The target is an EndoU domain-containing protein from Azospirillum agricola.

Target sequence: MPLASGTSVRDGTATPLPADIASFFRGIPLTPALGHHIQHAEVRGEGNRLVGFHHAPNGVVPRDITTVSREAPDRNGVYRIVYTHASAPGAGSKGTTMFPDRMSHQEIMNAVRHALDNPTHWNGTSYFEGPSGHGFTIGGHIRDGVIGTAFPISETPFKT

Starting minibinder sequence: MSYLSKYSDKELQEFLKNAVALLRRMEKEGDSDKESIRLIRRLIRKLRRYMRRNGIPIPPEYAQ

This is the structural model for those sequences.
Amino acid sequence: MPLASGTSVRDGTATPLPADIASFFRGIPLTPALGHHIQHAEVRGEGNRLVGFHHAPNGVVPRDITTVSREAPDRNGVYRIVYTHASAPGAGSKGTTMFPDRMSHQEIMNAVRHALDNPTHWNGTSYFEGPSGHGFTIGGHIRDGVIGTAFPISETPFKT
Amino acid sequence: MSYLSKYSDKELQEFLKNAVALLRRMEKEGDSDKESIRLIRRLIRKLRRYMRRNGIPIPPEYAQ
């Protein structure tokens, strides 16, 4: 049966992950590279791909970034944008999900730590999810024993 | 049945790779607490045992 609205896994009703998987996530370090990935668009693929950029502190967008579209924030302050980057014209536009503008960088890193310490989903490879401690879920990817990306999950991932 | 049974061969291989990478980092840096290292070592042994028991190939660089 598909998930019913009364059994939302995002509300912390999901079964905790096994203890040894939880200990794996508890051991994963945060790095300055993750912080940079959250705060900046990063150019990959020889200029043809954009990754990163999940936070605009106090609504301030870096001058190299142009916002093409912006969805209204959800009840937790999480929102989605489409943006372009002046240094990567070949990459086109990129969709990304943004942490609330009012959170500080340290609050975001603490929220990522909270999600890693309380994982609720693990796909067996790179992708995990966990609660932020701020009412929204964080998703992210583990690569080579460290967390390489983290982003908030919007309550309304689809606009239809 | 083990919770590991819900993952594919490739998923288990990637999980083992990530766990070994994490352990190598913890040992190289020298500042990780002994309990954390013990727990990750136990996880790695469990993954190897499960994969061997079920005939799932373990890349040589992650065997033992």

All structures and binding outcomes here are computed, not measured.

## Step 1: Positions 19 and 43

The binder mutant Ala19Met with Leu43Arg is predicted to be affinity-reducing. Helix 1 gains a longer hydrophobic side chain, and helix 2 trades one for a positive charge. Neither this mutant nor the starting design can be placed reliably on the target, so contacts cannot explain the result. The starting design remains the current lead.

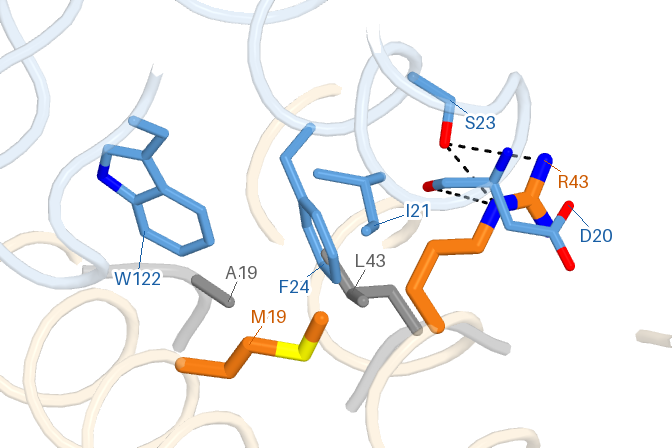
Leu43Arg and Ala19Met, old side chains in gray and new in orange, with target Asp20, Ile21, Ser23, Phe24 and Trp122 in blue. These views use one predicted model apiece and draw its polar contacts as dashes; the text counts only contacts that most of the models share.

## Step 2: Position 43

If Leu43Asn is introduced into the binder, binding is predicted to weaken. There is still no dependable pose, but both polar replacements have now fared poorly, suggesting that this helix 2 site prefers a hydrophobic residue.

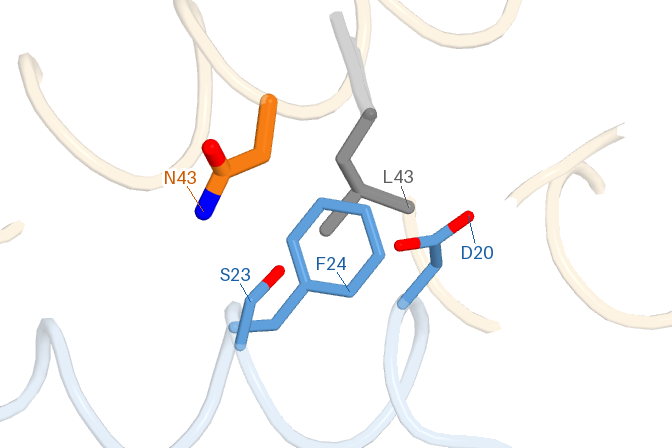
Leu43Asn with target Asp20, Ser23 and Phe24.

## Step 3: Positions 19 and 46

Ala19Ile with Lys46Arg is expected to weaken binding. Isoleucine adds branched bulk to helix 1, while arginine preserves the charge on helix 2. With the docking uncertain, neither swap can be singled out, and both are dropped.

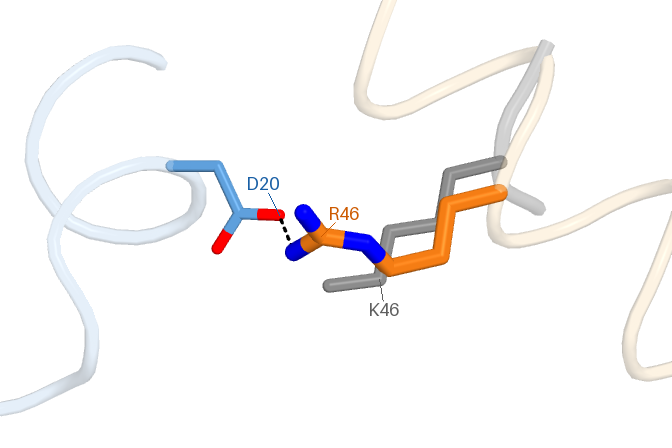
Lys46Arg with target Asp20.

## Step 4: Positions 15 and 22

The prediction classes Phe15Arg with Leu22Trp as affinity-reducing. Helix 1 exchanges an aromatic ring for a charge and acquires a larger ring two turns along. No trustworthy interface emerges to say which matters.

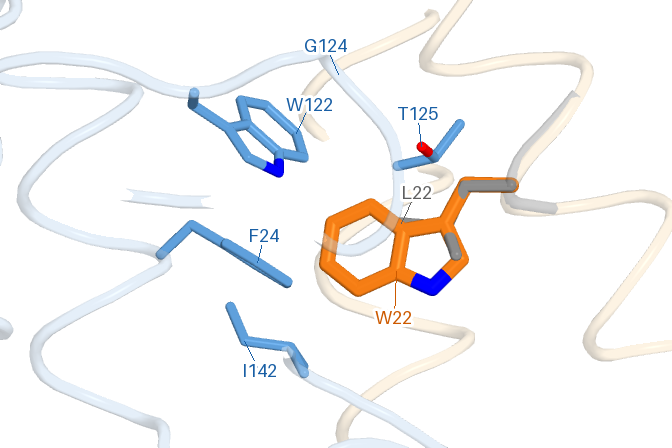
Leu22Trp, with the old binder laid onto the new pose, and target Phe24, Trp122 and Ile142.

## Step 5: Positions 3 and 7

If Tyr3Leu and Tyr7Gln go in together, predicted binding weakens. The binder's N-terminal loop gives up both aromatic rings, though its placement is too doubtful to identify any lost contact.

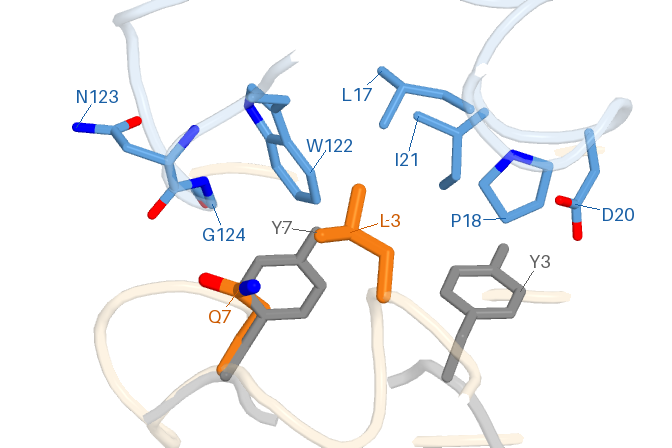
Tyr3Leu and Tyr7Gln with target Pro18, Ile21, Trp122 and Asn123.

## Step 6: Positions 3 and 22

Tyr3Phe with Leu22Ile is expected to weaken binding. These are conservative swaps, removing a hydroxyl from the loop and moving a branch point in helix 1. The pose stays unresolved, and so does the cause.

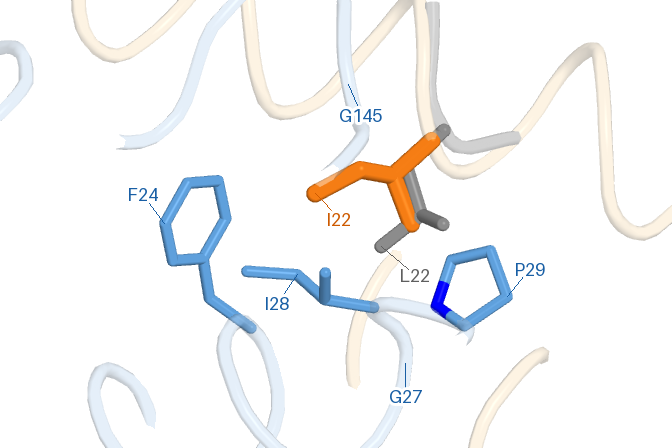
Leu22Ile with target Phe24, Gly27, Ile28 and Pro29.

## Step 7: Positions 7 and 43

The mutant Tyr7Phe with Leu43Gln is computed to be affinity-reducing. The loop loses a hydrogen-bonding hydroxyl, and helix 2 again turns polar at position 43. That fits a hydrophobic preference there, although no reliable contacts support it. The starting design is still the current lead.

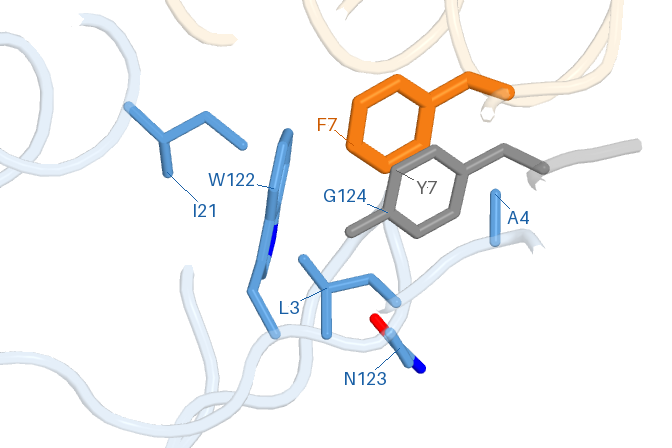
Tyr7Phe with target Ile21, Trp122, Asn123 and Gly124.

## Step 8: Positions 15 and 36

If Phe15Met and Ser36His are introduced, binding is predicted to improve, and the binder now takes up a well-defined pose. On helix 1, Met15 lies against target Trp122 and Gly124, and its backbone hydrogen-bonds to that glycine's backbone. On helix 2, His36 rests against target Ser23 and Arg26 and hydrogen-bonds to the serine's backbone.

Flexible methionine may fit this surface better than a rigid ring, while histidine reaches farther than serine. Either or both could be responsible, and the pair is carried forward in the current lead.

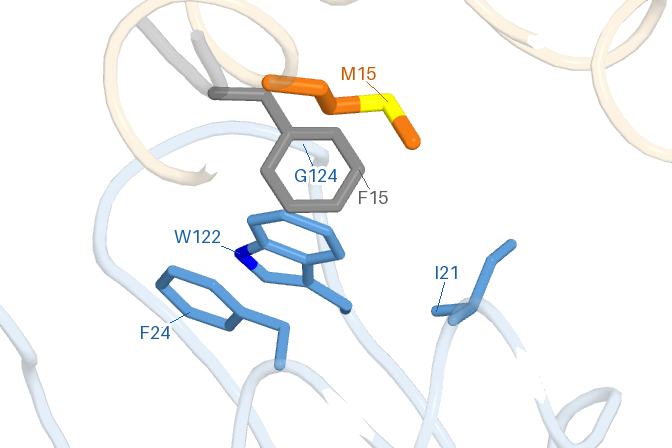
Phe15Met with target Ile21, Phe24, Trp122 and Gly124.

## Step 9: Position 3

Tyr3Trp is expected to weaken binding sharply. In the current lead, the loop's Tyr3 sits against target Pro18 and Ile21, nonpolar partners well suited to an aromatic ring. With tryptophan, the defined pose disappears. Since this swap comes alone, aromatic character is evidently not enough; the larger indole may simply not fit.

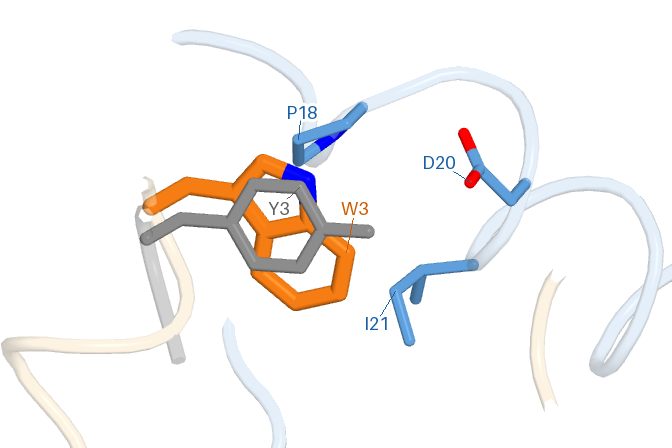
Tyr3Trp with target Pro18, Asp20 and Ile21.

## Step 10: Positions 21 and 39

Ala21Leu with Leu39Asn is modelled as strongly affinity-reducing. Binder Ala21, on helix 1, has no consistent target partner, whereas Leu39 on helix 2 leans on target Ser23. The mutant cannot be docked reliably. Asparagine may cost both packing and helix stability, but the extra bulk at position 21 could contribute too.

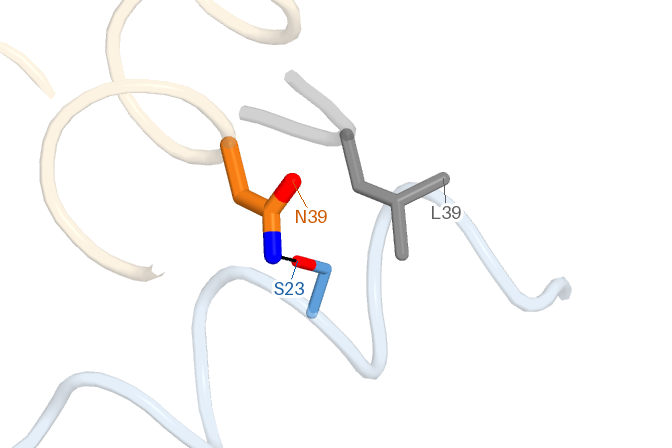
Leu39Asn with target Ser23.

## Step 11: Positions 11 and 26

If Glu11Gln and Met26Gln are made in helix 1, predicted binding falls steeply. Binder Glu11 only grazes target Asn123 and Gly124, and Met26 makes no lasting contact with the target, so the interface does little to explain why the pose becomes uncertain. Perhaps the methionine supports the binder's own fold.

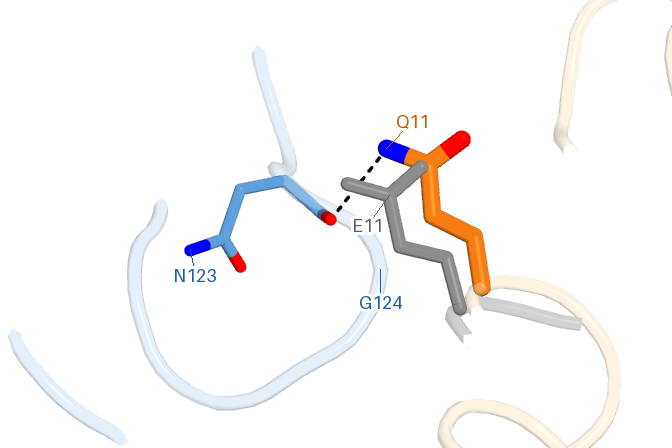
Glu11Gln with target Asn123 and Gly124.

## Step 12: Positions 18 and 25

Asn18Asp with Arg25Tyr is expected to weaken binding greatly. On helix 1, Asn18 lies against target Phe24, and Arg25 hydrogen-bonds to the backbone of target Gly27 and Gly145. The mutant has no settled placement. Tyrosine cannot reproduce arginine's spread of hydrogen-bond donors, a plausible cause, though the new charge at position 18 is not tested separately.

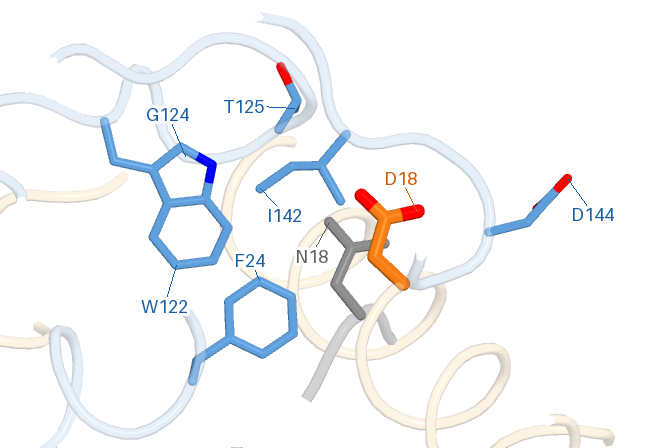
Asn18Asp with target Phe24, Trp122, Thr125 and Asp144.

## Step 13: Positions 3 and 25

The predicted class for Tyr3Trp with Arg25Tyr is strongly affinity-reducing. This replaces both the ring facing target Pro18 and Ile21 and the donor to target Gly27 and Gly145, and no clear pose survives. Tyr3Trp was very costly alone, so we learn little about Arg25Tyr.

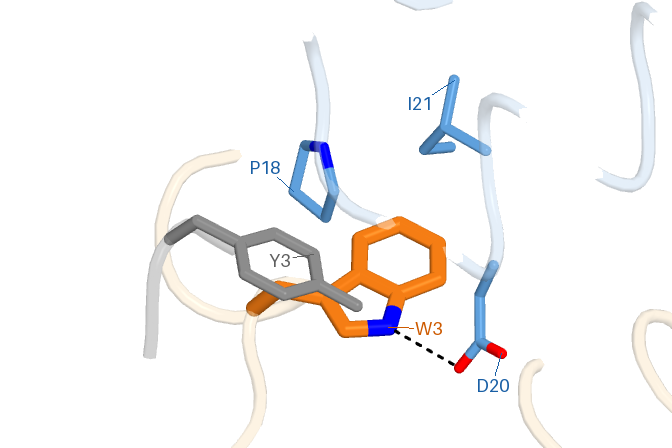
Tyr3Trp with target Pro18, Asp20 and Ile21.

## Step 14: Positions 3 and 7

If Tyr3Lys and Tyr7Leu enter the loop, binding is predicted to weaken markedly. Binder Tyr3 covers target Pro18 and Ile21, while Tyr7 lies along target Asn123 and Gly124 and hydrogen-bonds to the backbone of target Trp122. Without the tyrosines the docking is unreliable, suggesting that they help anchor this end of the binder.

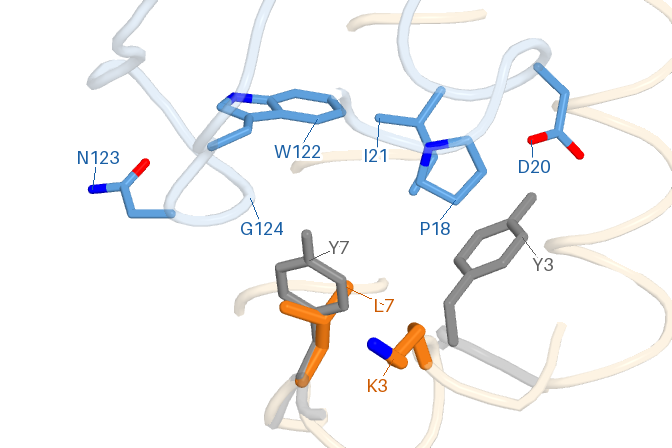
Tyr3Lys and Tyr7Leu laid onto the earlier design's pose, with target Pro18, Ile21, Trp122 and Asn123.

## Step 15: Positions 7 and 33

Tyr7Met with Asp33Glu is expected to weaken binding. Methionine removes the ring and hydroxyl beside target Trp122 to Gly124. Binder Asp33, in the loop between the helices, forms a salt bridge with target Arg26; glutamate keeps the charge but lengthens the reach. The pose becomes doubtful, and either change could be the cause. The step 8 design remains the current lead.

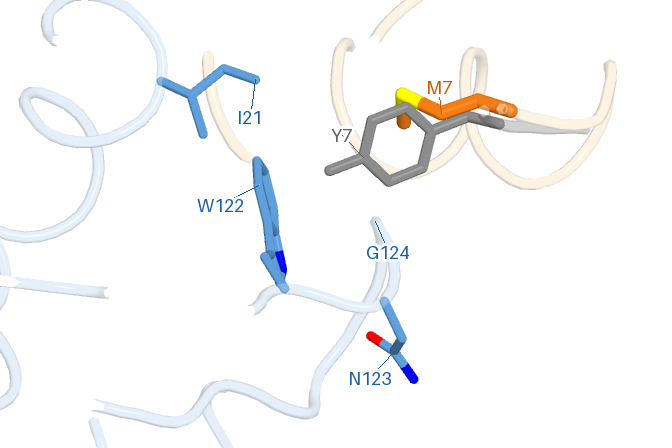
Tyr7Met laid onto the earlier design's pose, with target Ile21, Trp122, Asn123 and Gly124.

## Step 16: Position 11

The mutant Glu11Ser is predicted to be affinity-enhancing. Where glutamate merely brushed target Asn123 and Gly124, serine settles against the glycine. The gain comes despite binder Met15 losing its backbone hydrogen bond to target Gly124, and binder Lys46 its packing against target Asp20.

A short side chain probably lets helix 1 sit more comfortably against this target loop. That would also fit the poor showing of the longer glutamine, although it came with a second swap. Ser11 joins the current lead.

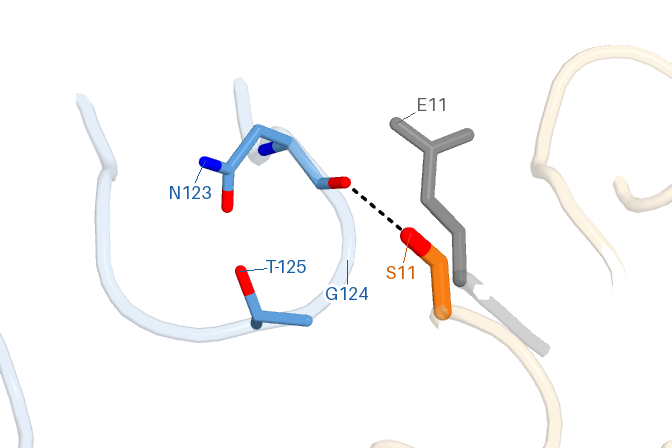
Glu11Ser with target Asn123, Gly124 and Thr125.

## Step 17: Position 40

If Ile40Asn is introduced into helix 2, modelled binding weakens. Isoleucine presses against target Ser23 and Phe24, whereas asparagine hardly reaches the phenylalanine. Binder Asp33 also loses its salt bridge to target Arg26, and binder His36 loses its hydrogen bond and packing with target Ser23.

Helix 1 picks up contacts, with Asn18 hydrogen-bonding to the backbone of target Asp144 and Gly145, and Ala21 touching that aspartate, but these do not compensate. Hydrophobic Ile40 appears to keep helix 2 seated, and it stays.

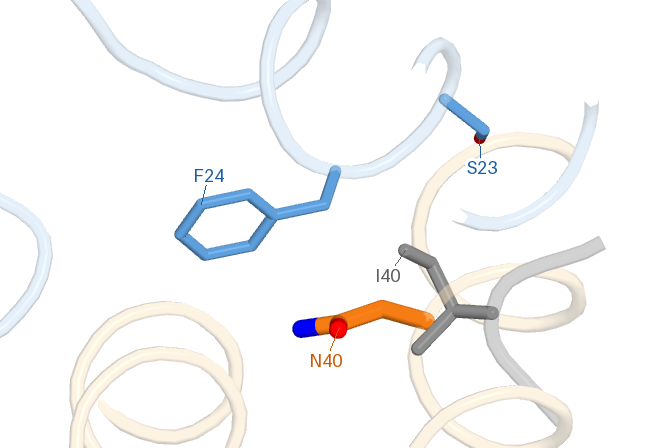
Ile40Asn with target Ser23 and Phe24.

## Step 18: Positions 14 and 18

Glu14His with Asn18Asp is expected to improve binding greatly. Both helix 1 positions keep their partners, 14 against target Thr125 and 18 against target Phe24. Further along, binder Arg25 recovers a hydrogen bond to the backbone of target Gly145, seen earlier but absent from the step 16 design.

So modest a change in contacts does not fully explain the gain. Moving the negative charge one turn along the helix may help, but neither swap is isolated. Asp18 is at least acceptable here, which points suspicion toward Arg25Tyr in step 12. Both swaps enter the current lead.

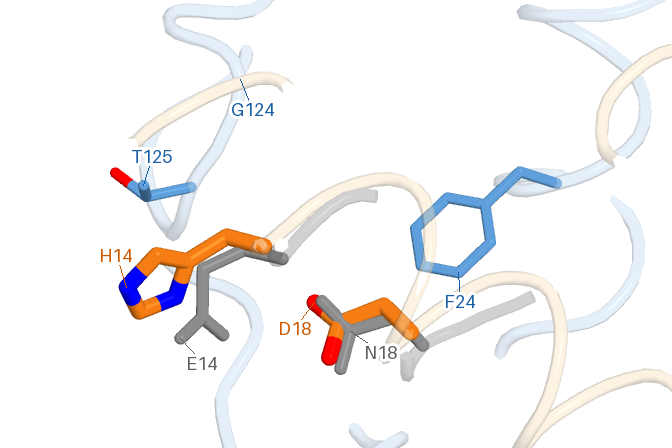
Asn18Asp and Glu14His with target Phe24, Gly124 and Thr125.

## Step 19: Positions 19 and 46

Ala19Tyr with Lys46Tyr is computed to be strongly affinity-reducing. Ala19 on helix 1 just skims target Phe24, and Lys46 on helix 2 forms a salt bridge with target Asp20. With the tyrosines, no convincing pose remains. Crowding at position 19, loss of the charge pair, or both could account for it, and neither swap is kept.

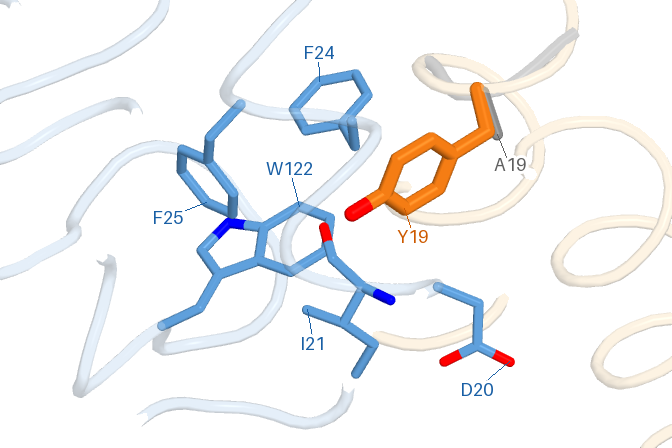
Ala19Tyr laid onto the earlier design's pose, with target Ile21, Phe24, Phe25 and Trp122.

## The resulting design

The best design overall comes from step 18 and carries Glu11Ser, Glu14His, Phe15Met, Asn18Asp and Ser36His. It is predicted to bind far better than the start, through a confidently modelled interface.

Final sequence: MSYLSKYSDKSLQHMLKDAVALLRRMEKEGDSDKEHIRLIRRLIRKLRRYMRRNGIPIPPEYAQ

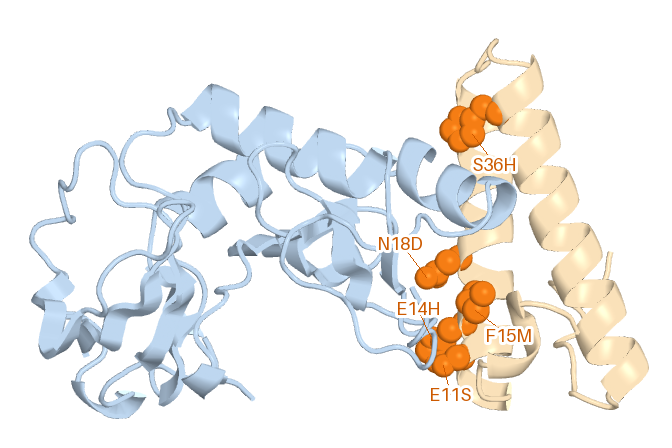
The whole final complex, with the target pale blue, the binder pale orange and side chains that differ from the start as orange spheres.

## What this target wants

Along the target helix spanning Asp20 to Gly27, the predictions favor hydrophobic packing flanked by complementary charges. Binder Leu22, Leu39, Ile40 and Leu43 cover the surface around target Ile21, Ser23 and Phe24. At one end, binder Arg42 and Lys46 pair with target Asp20. At the other, binder Asp33 pairs with target Arg26, and binder His36 hydrogen-bonds to the backbone of target Ser23. Binder Arg25 supplies a long donor for the backbone of target Gly27 and Gly145.

Against target Trp122 to Thr125, they favor a close fit and hydrogen bonds to the backbone, with binder Tyr7, a small Ser11, His14 and a flexible Met15. Binder Tyr3 covers target Pro18 and Ile21 and hydrogen-bonds to target Asp20, while binder Asp18 meets target Phe24. Of the retained swaps, only Glu11Ser has support on its own; the rest are favored as pairs.

The predictions argue most directly against asparagine at binder positions 40 and 43 and tryptophan at position 3. More tentatively, because the evidence comes from paired swaps, they disfavor enlarging binder Ala19, replacing Tyr7 or Leu22, making Leu39 polar, and giving up the positive side chains at positions 25 and 46.